# Refining a minibinder against a Nonlabens ABC transporter ATPase

The target is the ATPase subunit of an ABC-type multidrug transport system from Nonlabens, or possibly one domain of it: MSRLHIHIDRYKVGRFKKMTLINNLDLTLEKGKITGLLGRNGCGKSSLMNVIFGKSKADTVAHFDGKPIQLRDHLKHQLVAYLPQDPFMIGARTVVDAVQMWYPDPKDQDKILYEPLIHKVHHVKVKALSIGERRFLEFLLVINSERPIILLDEPFSMLAPLQIERVKEIIKTVKPRRGILMSDHYYDNVLEMSDSCYVFKESTLVAVENEEDLKNNLYI

The starting design is a 65-residue minibinder: MISEEELEEKLEEIVEILLEDNDEESTAAANDKFISLVGEVPPDLKDEIFDRLYKKYKKKLRERR

Modelled complex:
Amino acid sequence: MSRLHIHIDRYKVGRFKKMTLINNLDLTLEKGKITGLLGRNGCGKSSLMNVIFGKSKADTVAHFDGKPIQLRDHLKHQLVAYLPQDPFMIGARTVVDAVQMWYPDPKDQDKILYEPLIHKVHHVKVKALSIGERRFLEFLLVINSERPIILLDEPFSMLAPLQIERVKEIIKTVKPRRGILMSDHYYDNVLEMSDSCYVFKESTLVAVENEEDLKNNLYI
Amino acid sequence: MISEEELEEKLEEIVEILLEDNDEESTAAANDKFISLVGEVPPDLKDEIFDRLYKKYKKKLRERR
Repeated sequence: MSRLHIHIDRYKVGRFKKMTLINNLDLTLEKGKITGLLGRNGCGKSSLMNVIFGKSKADTVAHFDGKPIQLRDHLKHQLVAYLPQDPFMIGARTVVDAVQMWYPDPKDQDKILYEPLIHKVHHVKVKALSIGERRFLEFLLVINSERPIILLDEPFSMLAPLQIERVKEIIKTVKPRRGILMSDHYYDNVLEMSDSCYVFKESTLVAVENEEDLKNNLYI
Repeated sequence: MISEEELEEKLEEIVEILLEDNDEESTAAANDKFISLVGEVPPDLKDEIFDRLYKKYKKKLRERR
């Protein structure tokens, strides 16, 4: 049942004096579920996603469908797709060029290129897109992955209202086949869409169900 | 901080993966490495990293024909 279980014993950051950013954290991501991740800026949400994606090294134990995996062994497991907070698709190539390089199969390309909000900009250079258009393109590049686990770091950021609604629709469409971890500063969207929601607080996760729980945990 | 030499080495690694089979598994692996790489570069280089990868890929693709 496409289930990723992760235990992070400890993750430290810093050059000279290391600080524990994540301590004794458990998380399960599974097919058909959206897990929401909230927290103040700079609390460690992107660092958690970097650990899960395997970009950042941490003391972890991870299992996929009960089998042990090494999060940093991307080529072996190919389980996790990641939309980072930082832009990654900037340049002088056209939207069509970028999509064709990212997805060699025309069927996969068509899922992106025929998206109504992308169709208008096929021949536009990616660097000439608005910030919202580029973010939406980056989202499409990641969400159309066939990987069972998808990490979305602020997928609604910089988007216009029409783009936000389209992102929500696409997430709902892929949800039955994917385990999704989603973070955003628009906490209403995260609460609305998530089956389970957590606040990143004091180096670990605290479960929350509603706006009142957010207030009680000093998030809002 | 990534050096220019390290950056070129990592771009070359990504291109070699893309050239092996150009299938979904190889392309997905290359995309993962690219996302990780962009996070390591200084902000002023992030605007050009995709273009550098694209040019290097197209150049090597032509050389293999």

The target site combines a hydrophobic surface, including F53, L75, F88, M101 and W102, with charged residues such as D86, R93, D108 and R147. Binder helix 2 lies across F53, F88 and W102, while helix 3 meets M101 and the loop from M89 to R93. All structures and changes in binding described here come from computation, not experiment.

## The ends of helix 2

Binder N22, in a loop, grazes target P104, and binder E24, in helix 2, sits near the like charges of target D105, D108 and E146. Is the mutant with N22F and E24Y predicted to be the better binder?

No, it is predicted to be far worse than the starting design. It has no reliable placement on the target, so contacts cannot show which aromatic ring is responsible.

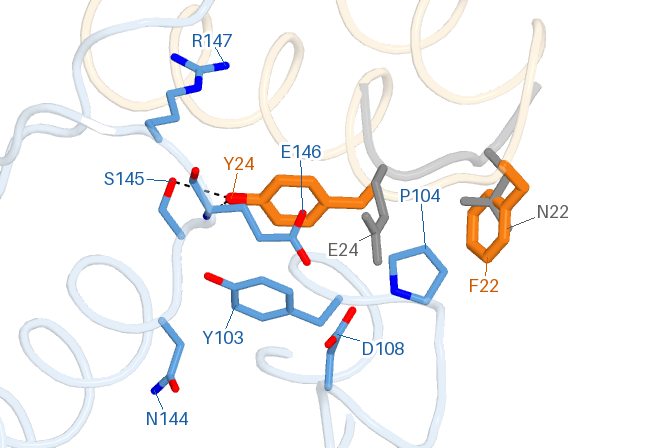
N22F and E24Y near target P104, D108 and E146, with old side chains in gray, new ones in orange and target residues in blue. The close-ups each come from a single predicted structure, whose polar contacts are dashed; the description keeps to bonds found in a majority of the models.

Binder D32, in helix 2, touches target F53 and forms a salt bridge with R147, while binder D47, in the following loop, rests against target I90. What is the expected effect of D32E with D47F?

The pair is expected to diminish binding greatly, and the starting design stays. The bound arrangement is uncertain. A longer acid or a bulky ring could disturb the fit, but this mutant does not separate them.

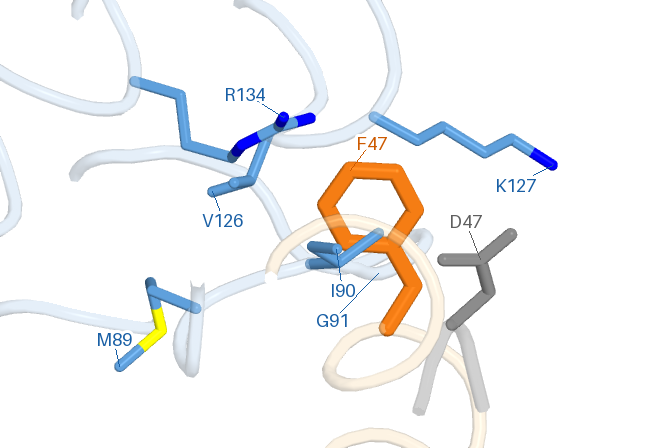
D47F, overlaid on the earlier design's pose, near target M89, I90 and G91.

Does E24Y alone, which removes the binder acid beside target D105, D108 and E146, make the design bind better?

No, predicted binding is far worse, again without a dependable pose. This substitution could account for the first mutant's loss by itself. Relieving an apparent repulsion with tyrosine does not help here, and the contacts do not explain why.

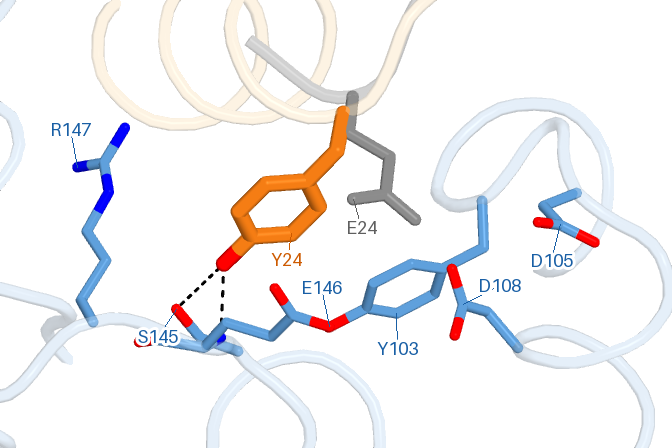
E24Y near target D105, D108 and E146.

## Around target R93, M101 and W102

Binder K55, in helix 3, makes no lasting contact with the target. What is the call on K55D: keep, cut or indifferent?

Keep, as predicted binding improves, making this the best design so far. D55 forms a salt bridge with target R93. The likely benefit is that a negative charge now faces the arginine in place of a positive one.

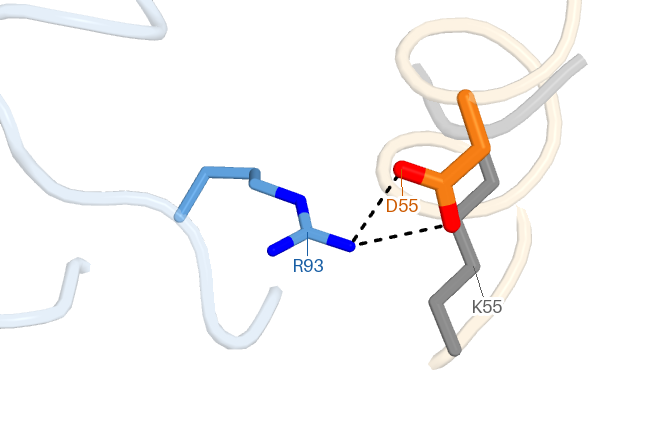
K55D beside target R93.

Binder L18, in helix 1, only brushes target M101. Is L18K likely to improve, impair or maintain binding?

It is predicted to impair binding severely and is dropped. K18 lies against M101 and hydrogen-bonds to its backbone. Elsewhere, binder F34 and F50 gain contact with target I90, but F50 loses target M89 and A98, and binder D51 loses target G91. The new bond may not repay this rearrangement, or the leucine may help hold the binder's helices together.

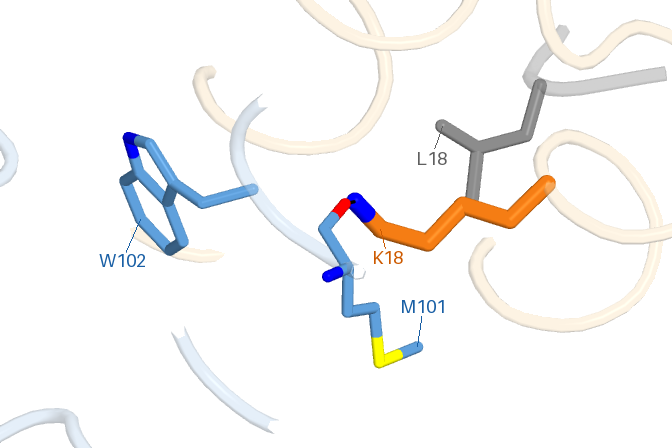
L18K beside target M101 and W102.

Binder N22 grazes target P104. In binder helix 2, K33 touches target L75, and F34 sits against target F88 and W102. Is the mutant with N22Q, K33R and F34Y predicted to be the better binder?

Yes, it is predicted to be better, and all three substitutions join K55D. Y34 keeps both aromatic neighbours and adds a hydrogen bond to the F88 backbone. Q22 has no stable contact, R33 only skims L75, and binder S36 now meets target K55. The tyrosine hydroxyl is a plausible source of the gain, although no mutant isolates it.

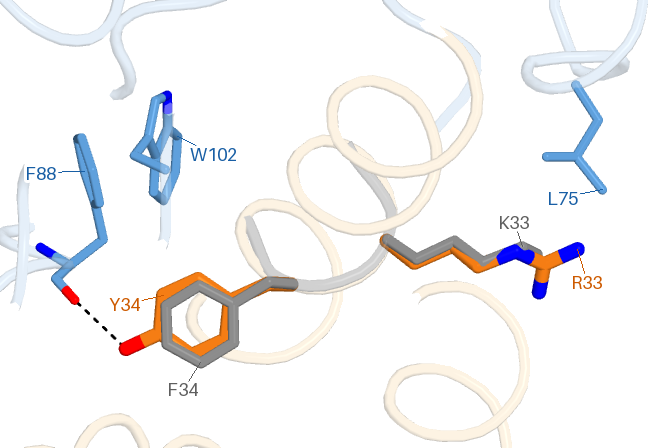
F34Y and K33R with target L75, F88 and W102.

## The contact faces of helices 2 and 3

Binder I35 nestles among target F53, P84, F88 and W102. In binder helix 3, F50 contacts target M89, R93, A98 and M101, and Y57 also touches M101. What effect is expected from I35V, F50L and Y57L together?

Binding is expected to fall sharply, so the set is discarded. No trustworthy pose emerges. All three side chains shrink, which probably leaves the hydrophobic surface poorly filled, though their separate costs are unknown.

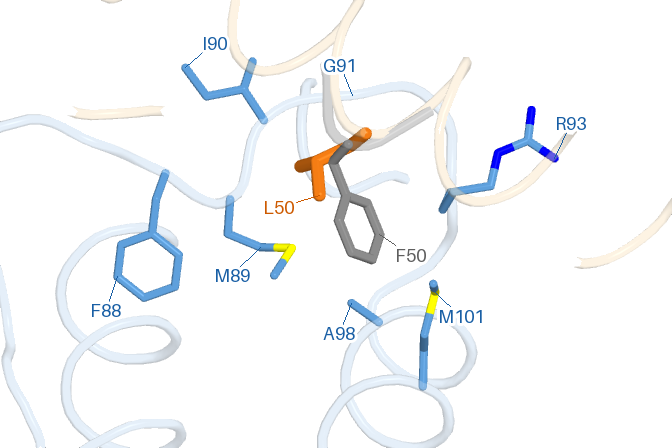
F50L, overlaid on the earlier design's pose, among target M89, R93, A98 and M101.

In the best design so far, D51 of helix 3 touches target G91 and A92, hydrogen-bonds to the A92 backbone and forms a salt bridge with R93. Does D51V make the design bind better?

No, computed binding is far worse, with no well-defined complex, and D51 stays. A valine side chain can make neither polar interaction, which likely explains the loss.

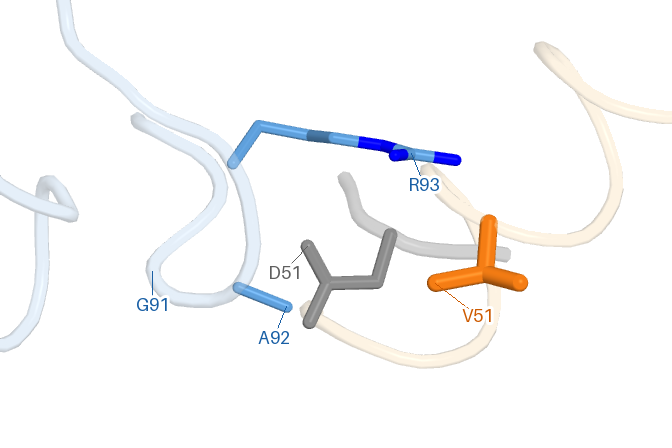
D51V beside target G91, A92 and R93.

Along binder helix 2, T27 touches target P104, S36 touches target K55, and E40 just reaches that same lysine. Are T27I, S36N and E40L a set to keep, cut or treat with indifference?

Cut, because predicted binding worsens greatly. I27 and N36 retain their partners, while L40 has no persistent one. Binder A29 loses target L75, and binder D51 loses its salt bridge to target R93. These losses suggest a shift across the interface that cannot be assigned to any one substitution.

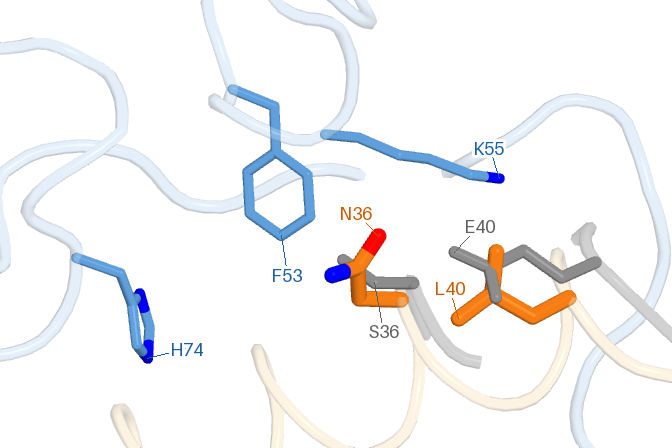
S36N and E40L near target F53, K55 and H74.

Binder D32 now touches target F53 and H74 and pairs with R147. Binder Y34 contacts target F88 and W102, bonding to the F88 backbone, and binder Y54 lies against target R93, D97 and M101. Are D32E, Y34W and Y54F likely to improve, impair or maintain binding?

They are predicted to impair it heavily and are not carried forward. The new residues keep nearly all the old contacts, apart from H74, and binder F50 gains target I90. However, binder E25 loses its backbone hydrogen bond to target Q78, and binder A29 and S36 lose target L75 and K55, respectively. The larger side chains at 32 and 34 may nudge helix 2 out of place, though a cost from Y54F cannot be excluded.

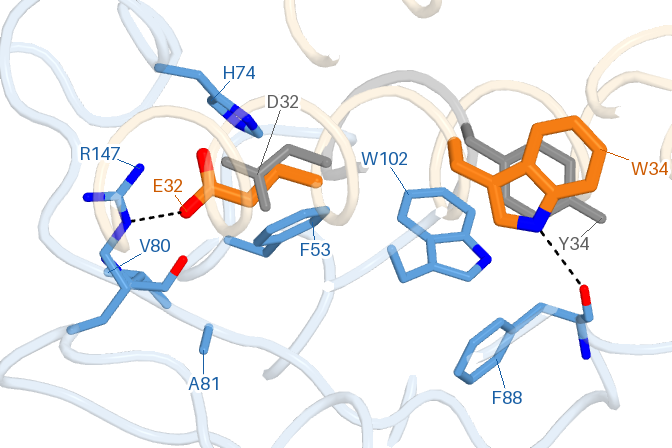
D32E and Y34W with target F53, H74, F88, W102 and R147.

Binder I35 sits among target F53, P84, F88 and W102, binder Y54 meets target R93, D97 and M101, and binder D55 pairs with R93. Is the mutant with I35V, Y54F and D55Y predicted to be the better binder?

No, it is predicted to be far worse and is set aside. Its position on the target is unresolved. Tyrosine cannot replace the D55 salt bridge, which is one likely cost, and trimming the other two residues may add to it.

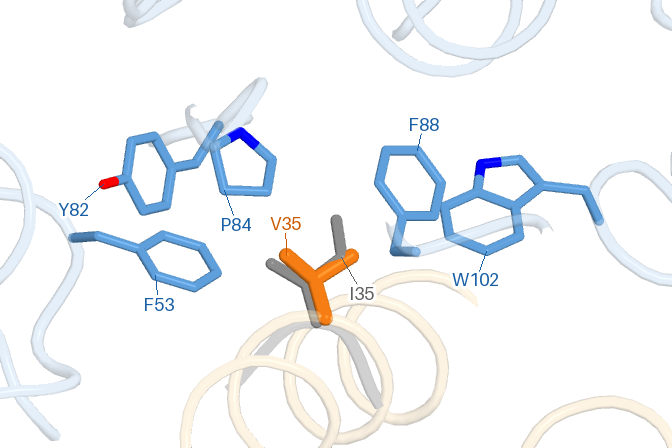
I35V, overlaid on the earlier design's pose, among target F53, P84, F88 and W102.

Binder E24 lies near the like charge of target D108, binder I35 occupies the aromatic cluster, and binder D51 engages target G91, A92 and R93. What is the expected effect of E24D, I35V and D51G?

They are expected to diminish binding greatly, leaving no credible pose, and none is kept. Glycine, like valine, removes the carboxylate at 51, and it may also loosen helix 3. Every mutant containing I35V fares badly, but always with other substitutions present, so its own effect is unknown.

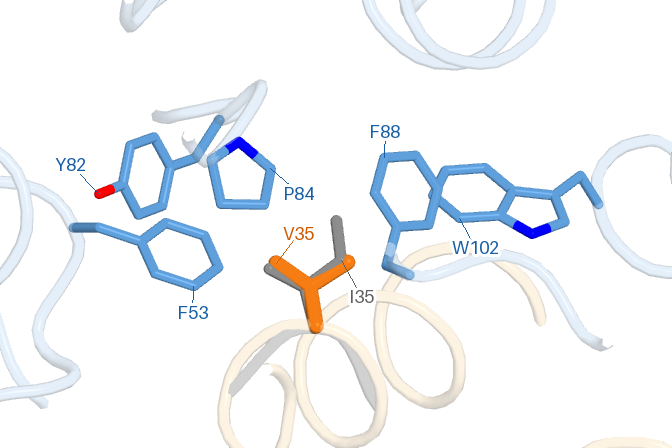
I35V with target F53, Y82, P84, F88 and W102.

## From target L75 across to M101 and R93

In binder helix 2, A29 rests against target L75, which R33 touches only lightly. Do A29E and R33Y make the design bind better?

Yes, predicted binding goes up, and this becomes the best design so far. Both E29 and Y33 lie against L75, although binder S36 loses target K55. The tyrosine ring and the glutamate's methylene groups may cover the leucine more fully, but the credit belongs to the pair.

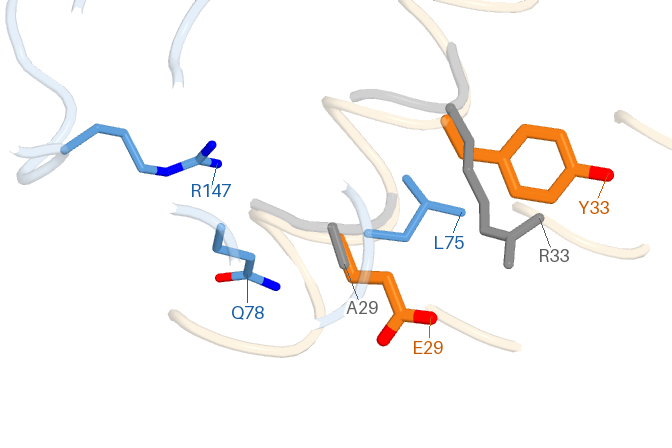
A29E and R33Y near target L75, Q78 and R147.

Binder L18 brushes target M101, and binder Y33 now sits against target L75. What is the call on L18K with Y33R: keep, cut or indifferent?

Cut, since modelled binding worsens. K18 touches M101 and hydrogen-bonds to the backbones of target M101 and W102. R33 still contacts L75, but binder E25 loses its backbone bond to target Q78. As before, lysine at 18 adds hydrogen bonding in a mutant that fares worse, which fits a structural role for leucine, though Y33R may contribute.

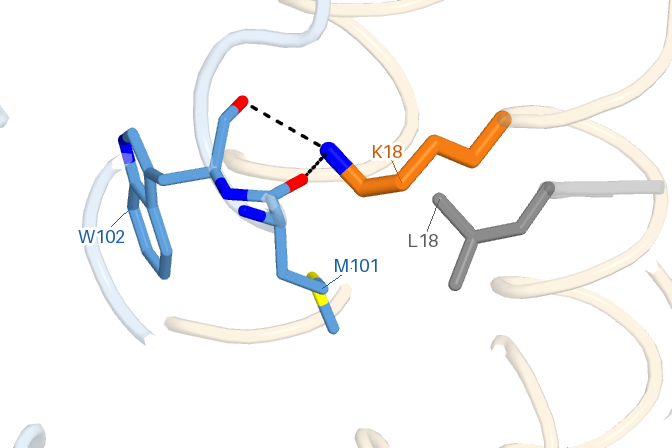
L18K next to target M101 and W102.

Binder F50 is surrounded by target M89, R93, A98 and M101, and binder D55 forms its salt bridge with R93. Are F50E and D55E likely to improve, impair or maintain binding?

They are predicted to impair it severely, with no reliable bound structure, and are dropped. D55E preserves the charge, so the likelier cause is F50E, which puts an acid in a largely hydrophobic pocket. Neither is tested alone.

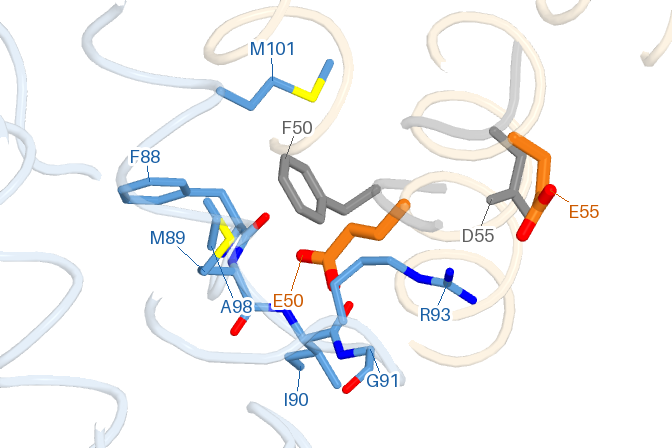
F50E and D55E, overlaid on the earlier design's pose, near target M89, R93, A98 and M101.

## The whole interface

The best design overall carries N22Q, A29E, K33Y, F34Y and K55D, and is predicted to bind far better than the start, with a confidently modelled interface: MISEEELEEKLEEIVEILLEDQDEESTAEANDYYISLVGEVPPDLKDEIFDRLYDKYKKKLRERR

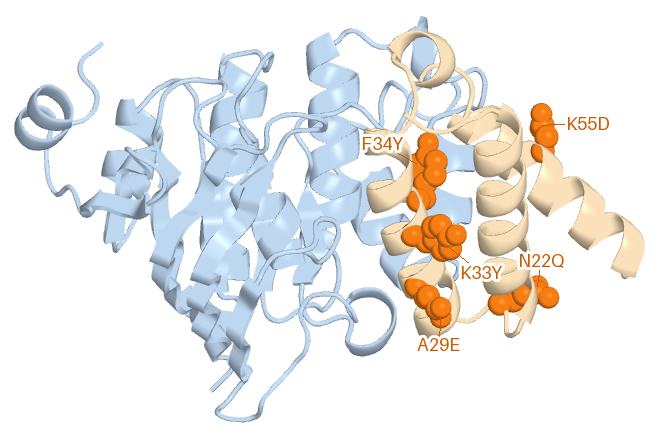
The final complex, with the target in pale blue, the binder in pale orange and side chains that differ from the start as orange spheres.

The predictions favor a well-filled hydrophobic centre. Binder I35 sits among target F53, P84, F88 and W102, beside a tyrosine at 34 that also bonds to the F88 backbone. Aromatic residues at binder positions 50, 54 and 57 gather around target M101. Most of the evidence for these residues comes from combined substitutions.

Around that centre, they favor short acids facing the target's arginines: binder D51 and D55 at R93, and, less directly supported, D32 at R147. Binder E29 and Y33 together suit target L75.

They disfavor tyrosine at binder position 24, lysine at 18 and loss of the carboxylate at 51, as well as combinations that shrink the central side chains, enlarge 32 and 34, or put a charge at 50. An added hydrogen bond is no assurance of better predicted binding when established contacts are lost with it.